# Swapping side chains on a nanobody against a DUF1871 protein

The target was a DUF1871 family protein from Caulobacter.

Target sequence: MNVDRKAALRRIDEIRRVLLADWDPLSVGSNPKLSDEYDFCLGKVLKAIDTGEAGRVVDLLVEMEDYLGVGPTNRESLAPVARRLLELPRT

Starting nanobody, numbered sequentially along the chain: QVQLQESGGGLVQAGGSLRLSCTTSGLTSNNFRLSWFRQAPGEEREFVGAIRWRDGSTDYADSVKGRFTISRDNAKNTFYLQMNSLKTEDTAVYYCAALNPDPDDPFSAKRYWGQGTQVTVSS

Folding the sequences together gives this model.
Amino acid sequence: MNVDRKAALRRIDEIRRVLLADWDPLSVGSNPKLSDEYDFCLGKVLKAIDTGEAGRVVDLLVEMEDYLGVGPTNRESLAPVARRLLELPRT
Amino acid sequence: QVQLQESGGGLVQAGGSLRLSCTTSGLTSNNFRLSWFRQAPGEEREFVGAIRWRDGSTDYADSVKGRFTISRDNAKNTFYLQMNSLKTEDTAVYYCAALNPDPDDPFSAKRYWGQGTQVTVSS
């Protein structure tokens, strides 16, 4: 049994859910056909939440918004998203 | 090396039509979604519509439903945005994008942007 892979996939699914529900800068999160829209950044998000530092998670989200062509979001409005990501189970 | 190139933008009167093209190269999977986004000056980039390459399924933003249609030509590695009944609020730079997800390895998913093509709708 590949326990490490199953745990990583579960974490990825939880991260994806938060990004679609709470971040969603392209407003696509309610469309199940577009549920993989933010998959390109899942690895970066995982690395950022593993630091345990909310500021690093916010920095990444700002960087990803710039990459997605959305206007800069107030960092304060991203703090709840970062907090929710950091609260996700590691196992 | 993945490349996306838009073409077909221009100036058109309100009520008119344009067809944009996005020519793709280097996409080696058939499990990708091709999308159109647009960005007006001073605005955030917004989703217009998408087509899943594998099965041709489409989806559109509410603001363009019934007026815009996405299609593909597999032989030319090209997909299109047909824009009918154009309005001045459709004025924007239109970008094609590709998302190439891998459900067996989500860390390998990639997103690509084209350079953009200007559409200007005059009253």
């Amino acid at each position: 049994m590949n326990v490490d892979r199953k745990a990583a996939l579960r974490r990825i699914d939880e991260i994806r859910r938060v990004l679609l529900a709470d971040w969603d800068p392209l407003s696509v999160g309610s469309n199940p056909k577009l549920s993989d829209e933010y998959d390109f950044c899942l690895g970066k998000v995982l690395k950022a939440i593993d630091t345990g530092e909310a500021g690093r998670v916010v920095d990444l989200l700002v960087e990803m918004e710039d990459y997605l062509g959305v206007g800069p979001t107030n960092r304060e409005s991203l703090a709840p998203v970062a907090r929710r990501l950091l609260e996700l189970p590691r196992t | 090396q993945v490349q996306l190139q838009e073409s077909g933008g221009g100036l058109v009167q309100a009520g008119g039509s344009l067809r944009l093209s996005c020519t793709t190269s280097g996409l080696t999977s058939n499990n990708f979604r091709l999308s159109w986004f647009r960005q007006a000056p001073g605005e955030e980039r917004e989703f217009v519509g998408a087509i899943r390459w594998r099965d041709g399924s489409t989806d559109y933003a509410d603001s363009v439903k019934g007026r815009f249609t996405i299609s593909r030509d597999n032989a030319k590695n090209t997909f299109y945005l047909q824009m009918n009944s154009l309005k001045t609020e459709d004025t924007a730079v239109y970008y094609c994008a590709a998302l190439n997800p891998d459900p067996d390895d989500p860390f390998s998913a990639k997103r690509y942007w084209g350079q953009g093509t200007q559409v200007t709708v005059s009253s």

Structures and outcomes alike were computed rather than measured, with each effect drawn from a comparison of predicted interfaces.

## 1. P106W and R111L

With P106W and R111L present, the binder's hold was predicted to loosen sharply against the reference, meaning the best design so far, here the starting nanobody. In CDR3, Pro106 had rested on target Leu9 and Ile12. Binder Arg111 had formed a salt bridge with target Glu37 and lain against Phe40 and Tyr67, its backbone hydrogen-bonding to Tyr67. The variant had no reliable pose, so added bulk and lost charge both remained possible causes.

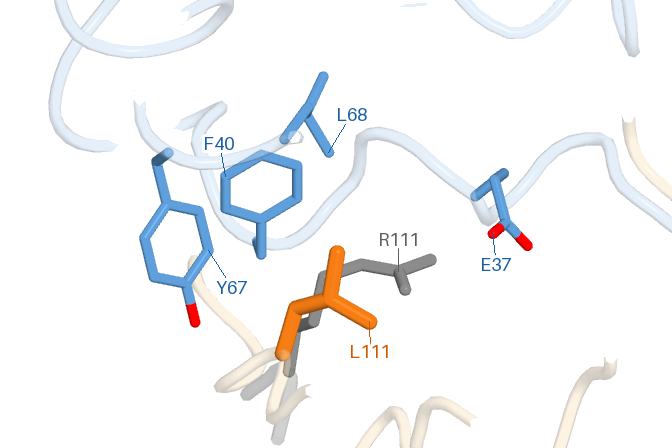
R111L near target Glu37, Phe40, Tyr67 and Leu68, with the old side chain gray, the new one orange and target residues blue. These views use one predicted model apiece and draw its polar contacts as dashes; the text counts only contacts that most of the models share.

## 2. R52K and P106N

The binder with R52K and P106N fell far short of the reference in predicted binding and could not be placed with confidence. Arg52 in CDR2 had paired with target Asp36. Lysine kept that positive charge, whereas asparagine put a polar amide where binder Pro106 had met the target's nonpolar Leu9 and Ile12. Chemistry made P106N the likelier culprit, though it was not isolated.

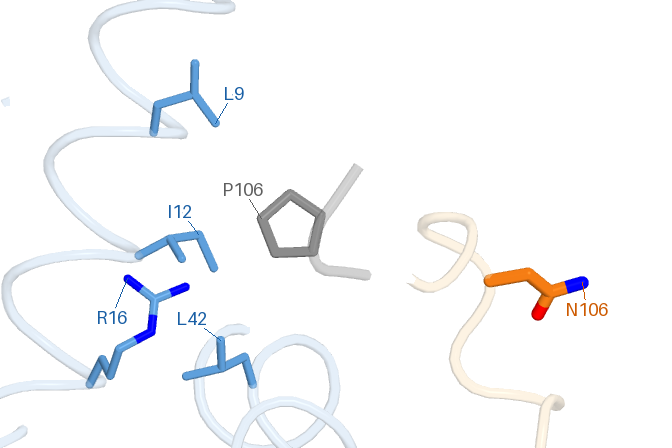
P106N laid onto the earlier design's pose, beside target Leu9, Ile12, Arg16 and Leu42.

## 3. F107S and R111W

By the model's reckoning, the variant with F107S and R111W was a much weaker binder than the reference. Phe107 in CDR3 had covered Ile12, Gly43 and Leu46 on the target's helices, a nonpolar patch that a small, polar serine would probably fill poorly. Tryptophan, meanwhile, lacked the charge that binder Arg111 had offered target Glu37. No dependable pose emerged.

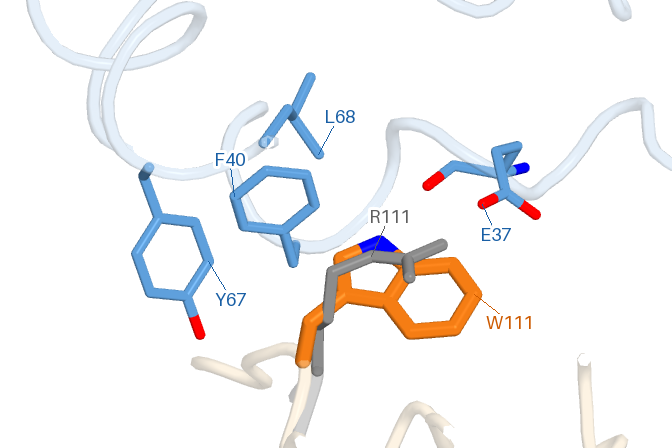
R111W overlaid on the earlier pose, with target Glu37, Phe40, Tyr67 and Leu68.

## 4. R33G and D104Y

For R33G and D104Y, the computed binding verdict was strongly unfavorable, and the binder's position was uncertain. Arg33 in CDR1 had leaned on target Leu34 and formed salt bridges with Asp36 and Glu37, none of which glycine could supply. Asp104 in CDR3 had bonded to target Arg5 through its backbone, which tyrosine could in principle also do, so the missing arginine seemed the larger loss.

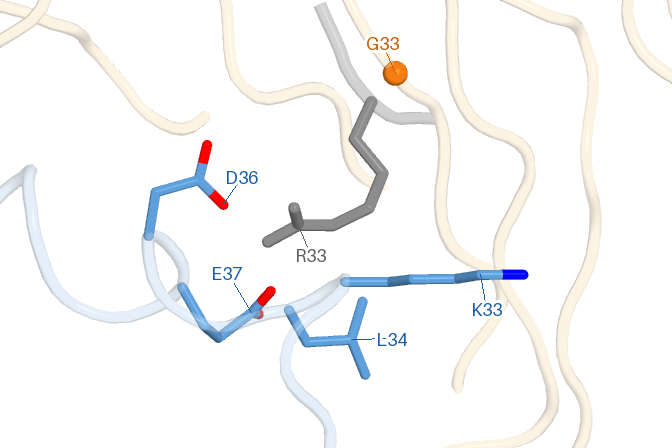
R33G set onto the earlier pose, among target Lys33, Leu34, Asp36 and Glu37.

## 5. T58S and R111K

The variant with T58S and R111K was compared with the reference, and its predicted binding was judged about equivalent. Position 58 in CDR2 only grazed target Lys33, before and after. Binder Lys111 kept the salt bridge to target Glu37, the packing on Phe40 and the backbone bond to Tyr67, while its other packing shifted from Tyr67 to Leu68. A long, positive side chain apparently sufficed here. With no gain, neither swap was carried forward.

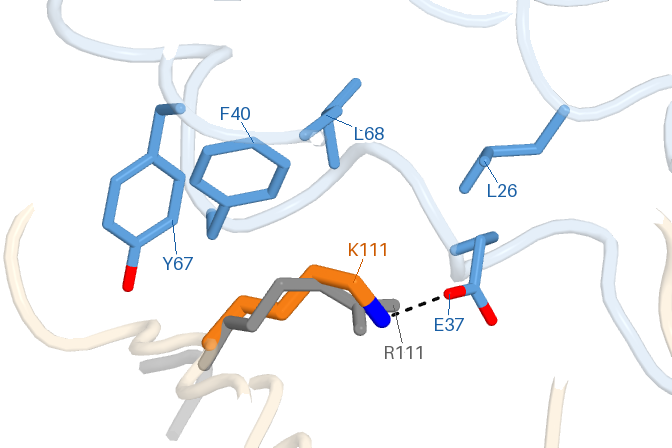
R111K with target Leu26, Glu37, Phe40, Tyr67 and Leu68.

## 6. R33I and A50W

Once R33I and A50W were present, the binder's modelled hold loosened greatly, leaving no trustworthy pose. Isoleucine might have mimicked the packing of binder Arg33 on target Leu34, but not its pairing with Asp36 and Glu37. Ala50 in CDR2 had made no consistent contact, and a tryptophan there may have crowded its neighbors.

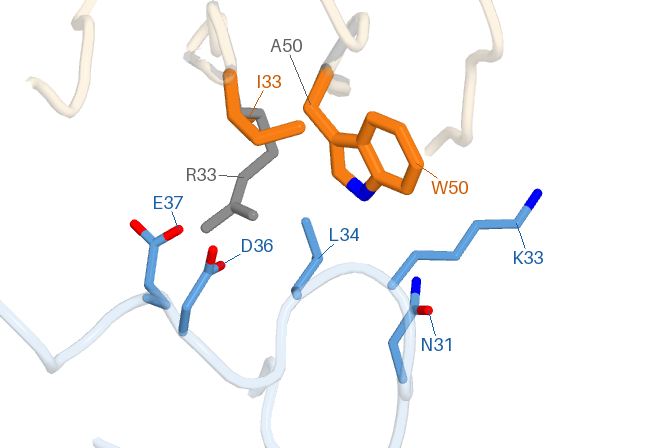
R33I and A50W laid onto the earlier pose, near target Asn31, Lys33, Leu34, Asp36 and Glu37.

## 7. R52N and F107L

The binder with R52N and F107L was predicted to outbind the reference and took its place. Binder Asn52 gave up the salt bridge to target Asp36 and found no lasting partner, so that bridge appeared dispensable. Binder Leu107 stayed on target Ile12 and Leu46 and exchanged Gly43 for Leu42. A branched aliphatic side chain may have fitted this patch better than a flat ring, but the credit could not be divided between the swaps.

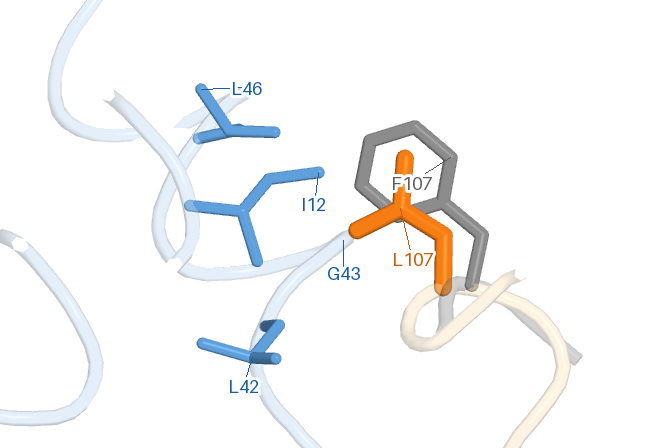
F107L against target Ile12, Leu42, Gly43 and Leu46.

## 8. P106L and K110D

As modelled, the variant with P106L and K110D bound far more weakly than the new reference and lacked a convincing pose. Leucine was nonpolar enough for target Leu9 and Ile12, so proline's ring may have mattered for shaping CDR3. Alternatively, although binder Lys110 had only brushed target Phe40, an aspartate there could have been repelled by the acidic residues on that helix.

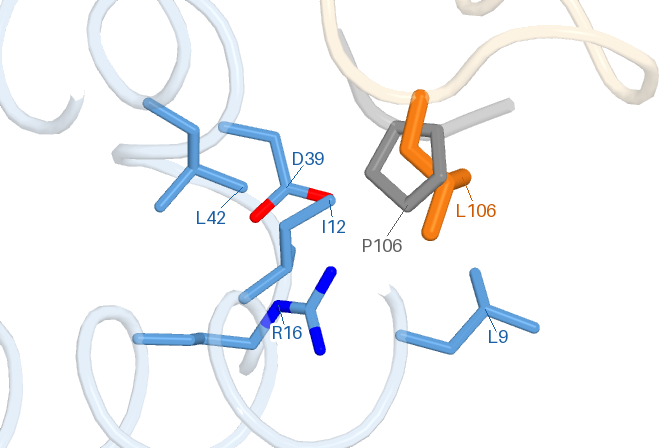
P106L beside target Leu9, Ile12, Arg16, Asp39 and Leu42.

## 9. D59P and P101Y

On D59P and P101Y, the predicted binding verdict was favorable, and both swaps entered the reference. In CDR2, Asp59 had hydrogen-bonded to target Asn31 and lain against Lys33, whereas proline settled on Leu34. In CDR3, Tyr101 only skimmed target Asp36, where proline had packed.

Elsewhere, binder Asn52 gained a hydrogen bond to the backbone of target Lys33, while binder Asp55 formed a salt bridge with that lysine and Ser57 packed against it. Binder Leu99 lost its contact with target Glu37, and binder Asp104 its bond to target Arg5. A better seated CDR2 plausibly outweighed those losses, though neither swap was tested alone.

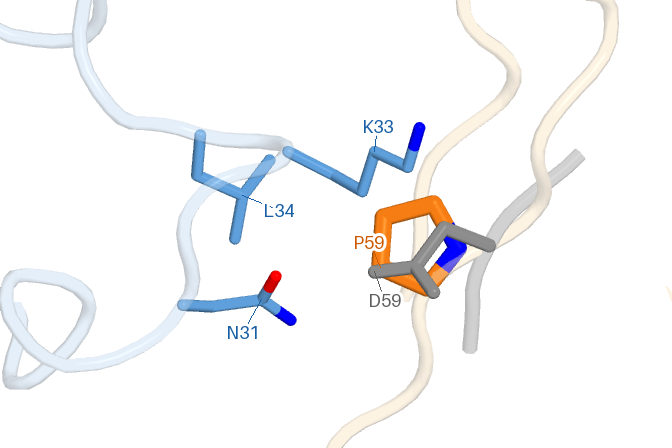
D59P next to target Asn31, Lys33 and Leu34.

## 10. S57R and R111N

When the variant with S57R and R111N was weighed against the reference, its computed binding was judged far worse, with no secure placement. Binder Ser57 had touched target Lys33, so arginine there risked bringing like charges together. Asparagine was neutral and probably too short to replace binder Arg111, which by now held both the side chain and backbone of target Glu37 and lay across Phe40, Tyr67 and Leu68.

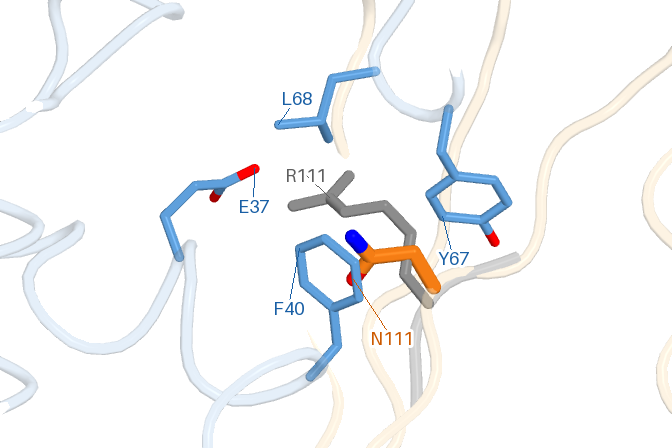
R111N superimposed on the earlier pose, with target Glu37, Phe40, Tyr67 and Leu68.

## 11. D55Q and R111V

With D55Q and R111V in place, the binder's grip was expected to slacken severely. Each swap removed a charge from a salt bridge: binder Asp55 had paired with target Lys33, and binder Arg111 with target Glu37. Valine also had little reach toward the target's Phe40 and Tyr67. Without a reliable pose, either loss could have been responsible.

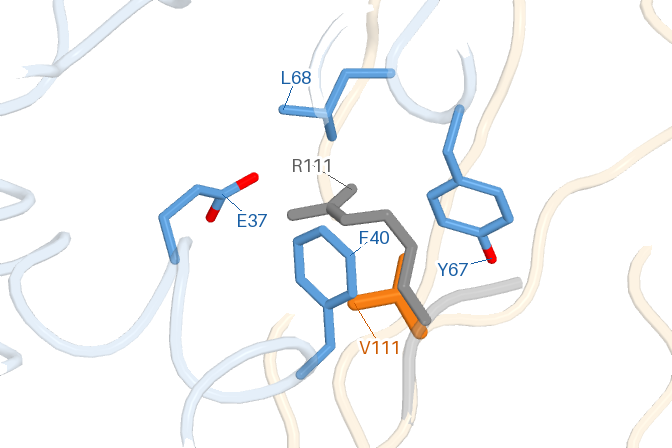
R111V facing target Glu37, Phe40, Tyr67 and Leu68.

## 12. R33H and A109N

The binder with R33H and A109N underperformed the reference by a wide margin in the prediction, and no clear pose was found. Binder Arg33 had by now added a hydrogen bond to the backbone of target Lys33. Histidine, shorter and mostly neutral, was unlikely to maintain this along with the salt bridges. Ala109 in CDR3 had sat against target Asp39, perhaps leaving little room for asparagine.

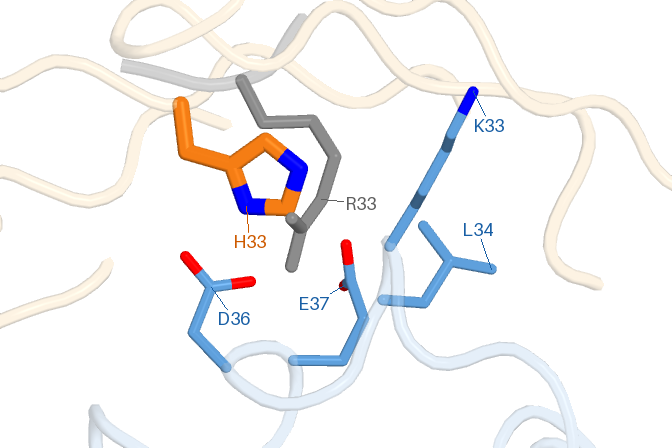
R33H among target Lys33, Leu34, Asp36 and Glu37.

## 13. D55E and P59R

By the model's estimate, the variant with D55E and P59R was a far poorer binder than the reference, with an unresolved position on the target. Glutamate preserved the charge that binder Asp55 had offered target Lys33. P59R was the more drastic swap, replacing a compact contact on target Leu34 with a long, positive side chain near that same lysine, which made it the more plausible cause.

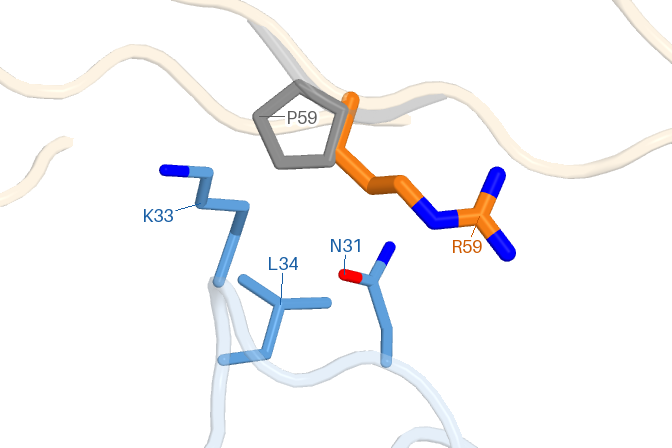
P59R placed on the earlier pose, near target Asn31, Lys33 and Leu34.

## 14. R33P and S57T

For R33P and S57T, the modelled binding verdict was heavily unfavorable, and no pose could be trusted. Proline removed the charge that binder Arg33 had directed at target Asp36 and Glu37, and may also have distorted CDR1. Threonine added only a methyl group where binder Ser57 had met target Lys33, although its share of the damage was unknown.

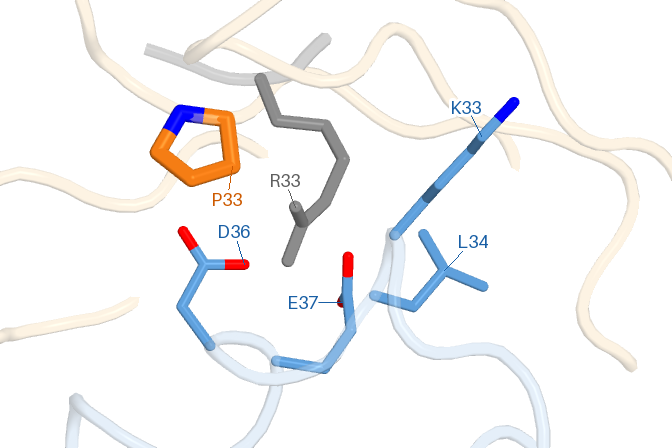
R33P beside target Lys33, Leu34, Asp36 and Glu37.

## 15. R33S and D104N

The variant with R33S and D104N was set against the reference, and its predicted binding was judged worse. The complex still had a defined pose, but binder Ser33 kept none of arginine's contacts with target Lys33, Leu34, Asp36 and Glu37. Binder Arg111 also slipped off target Leu68. Binder position 104 only grazed target Arg5 with either residue, which pointed to the lost arginine as the likelier cause.

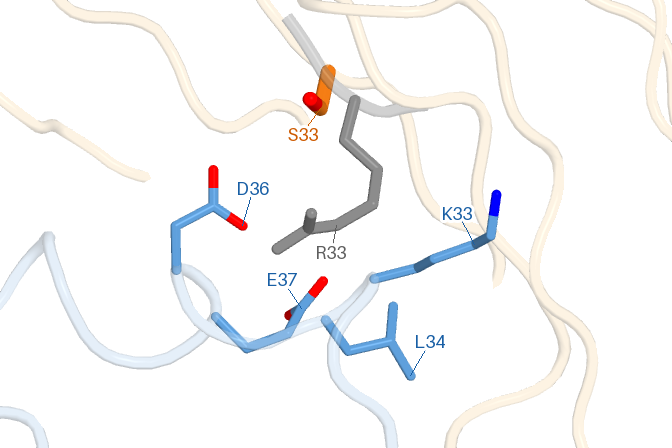
R33S with target Lys33, Leu34, Asp36 and Glu37.

## 16. R33K and L107N

Given R33K and L107N, the binder's hold was predicted to weaken drastically, and no credible pose remained. Lysine retained the charge of binder Arg33 but lacked the broad, forked end suited to engaging neighboring acids. Asparagine put a polar group where binder Leu107 had nestled among target Ile12, Leu42 and Leu46. Since that alone could have been costly, whether lysine could serve at position 33 stayed open.

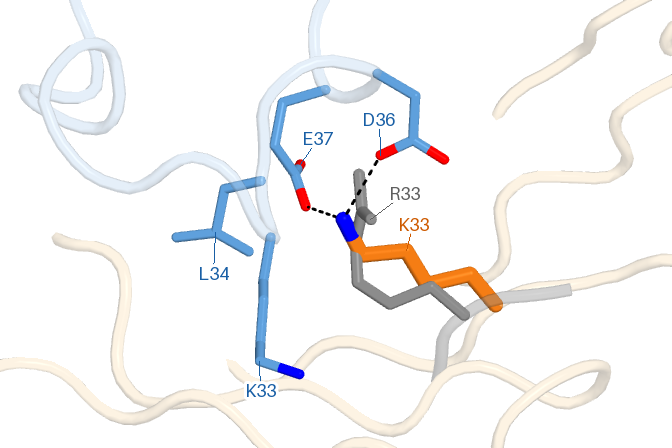
R33K near target Lys33, Leu34, Asp36 and Glu37.

## 17. R33N and D55E

The binder with R33N and D55E trailed the reference in computed binding. Binder Asn33 managed only a hydrogen bond to target Asp36. Binder Ser35 gained one to target Glu37, while binder Arg111 lost touch with target Leu68. Neutral hydrogen bonds apparently did not make up for arginine's salt bridges. Binder Glu55 still paired with target Lys33, adding to the suspicion on P59R in variant 13.

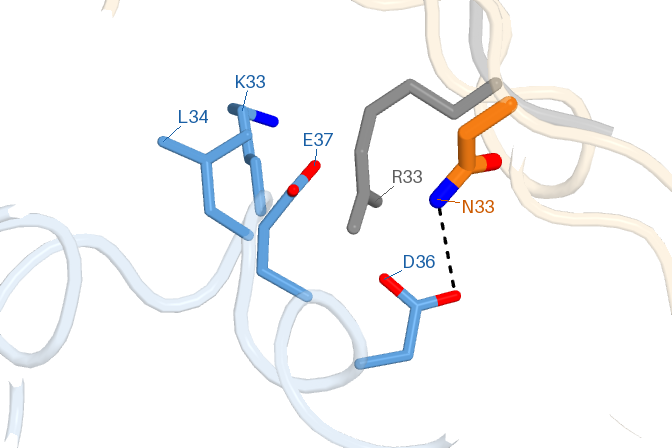
R33N facing target Lys33, Leu34, Asp36 and Glu37.

## 18. Y101L and K110I

By the model's reckoning, the variant with Y101L and K110I was a stronger binder than the reference, and both swaps were kept. Binder Leu101 packed against target Asp36, which tyrosine had hardly reached, and nearby binder Leu99 moved from target Asp36 to Glu37. Binder Ile110, like the lysine before it, only brushed target Phe40. Closer packing at position 101 was a reasonable explanation, but the contacts could not exclude a contribution from K110I.

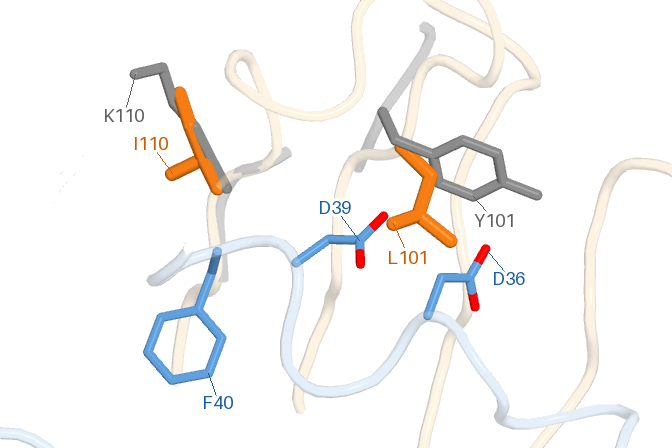
Y101L and K110I alongside target Asp36, Asp39 and Phe40.

## 19. R33T and A109Y

On R33T and A109Y, the predicted binding verdict was deeply unfavorable, so the reference stood. Threonine could not reproduce the salt bridges from binder Arg33 to target Asp36 and Glu37, and tyrosine may have been too large where binder Ala109 had met target Asp39. The pose was too uncertain to distinguish these explanations.

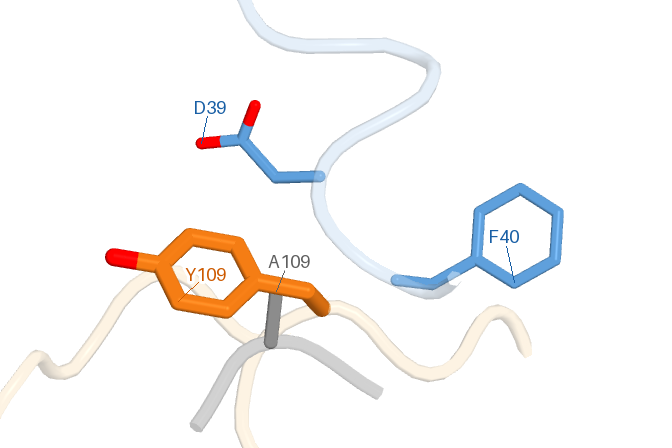
A109Y laid onto the earlier pose, against target Asp39 and Phe40.

## What this target wants from a binder

The best design was variant 18, which differed from the start by R52N, D59P, P101L, F107L and K110I. Its predicted binding was far better than the starting nanobody's, and its interface was modelled with moderate confidence.

Final sequence: QVQLQESGGGLVQAGGSLRLSCTTSGLTSNNFRLSWFRQAPGEEREFVGAINWRDGSTPYADSVKGRFTISRDNAKNTFYLQMNSLKTEDTAVYYCAALNLDPDDPLSAIRYWGQGTQVTVSS

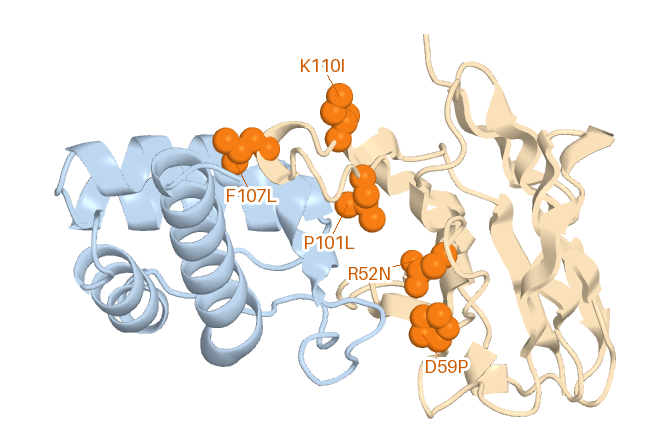
The whole final complex, with the target pale blue, the binder pale orange and the side chains that differ from the start as orange spheres.

The predictions favored long, positive side chains facing the target's Asp36 and Glu37. Binder Arg33 engaged both acids, and every variant that replaced it fared worse. Binder Arg111 paired with Glu37 while lying on target Phe40, Tyr67 and Leu68, and lysine was the only replacement seen to be tolerated.

On the target's nonpolar patch of Leu9, Ile12, Leu42 and Leu46, the favored binder residues were Pro106 and a hydrophobic side chain at 107, leucine in the best design. Binder Leu99, Leu101 and the small Ala109 lined the acidic helix. Around target Lys33 and Leu34, the preferred CDR2 combined Asn52, an acid at 55, Ser57 and Pro59. The unchanged framework completed the modelled interface, with Phe37 and Phe47 on the target's Leu26, Val28 and Leu34, and Glu44, Arg45 and Trp113 along its stretch from Tyr67 to Gly71.

The predictions disfavored variants that removed the charge at binder position 33 or 111, replaced Pro106, made 107 polar, enlarged 109, or put arginine at 57 or 59 near target Lys33. Because every variant carried two swaps, these preferences remained inferences, firmest where the same pattern recurred with different partners.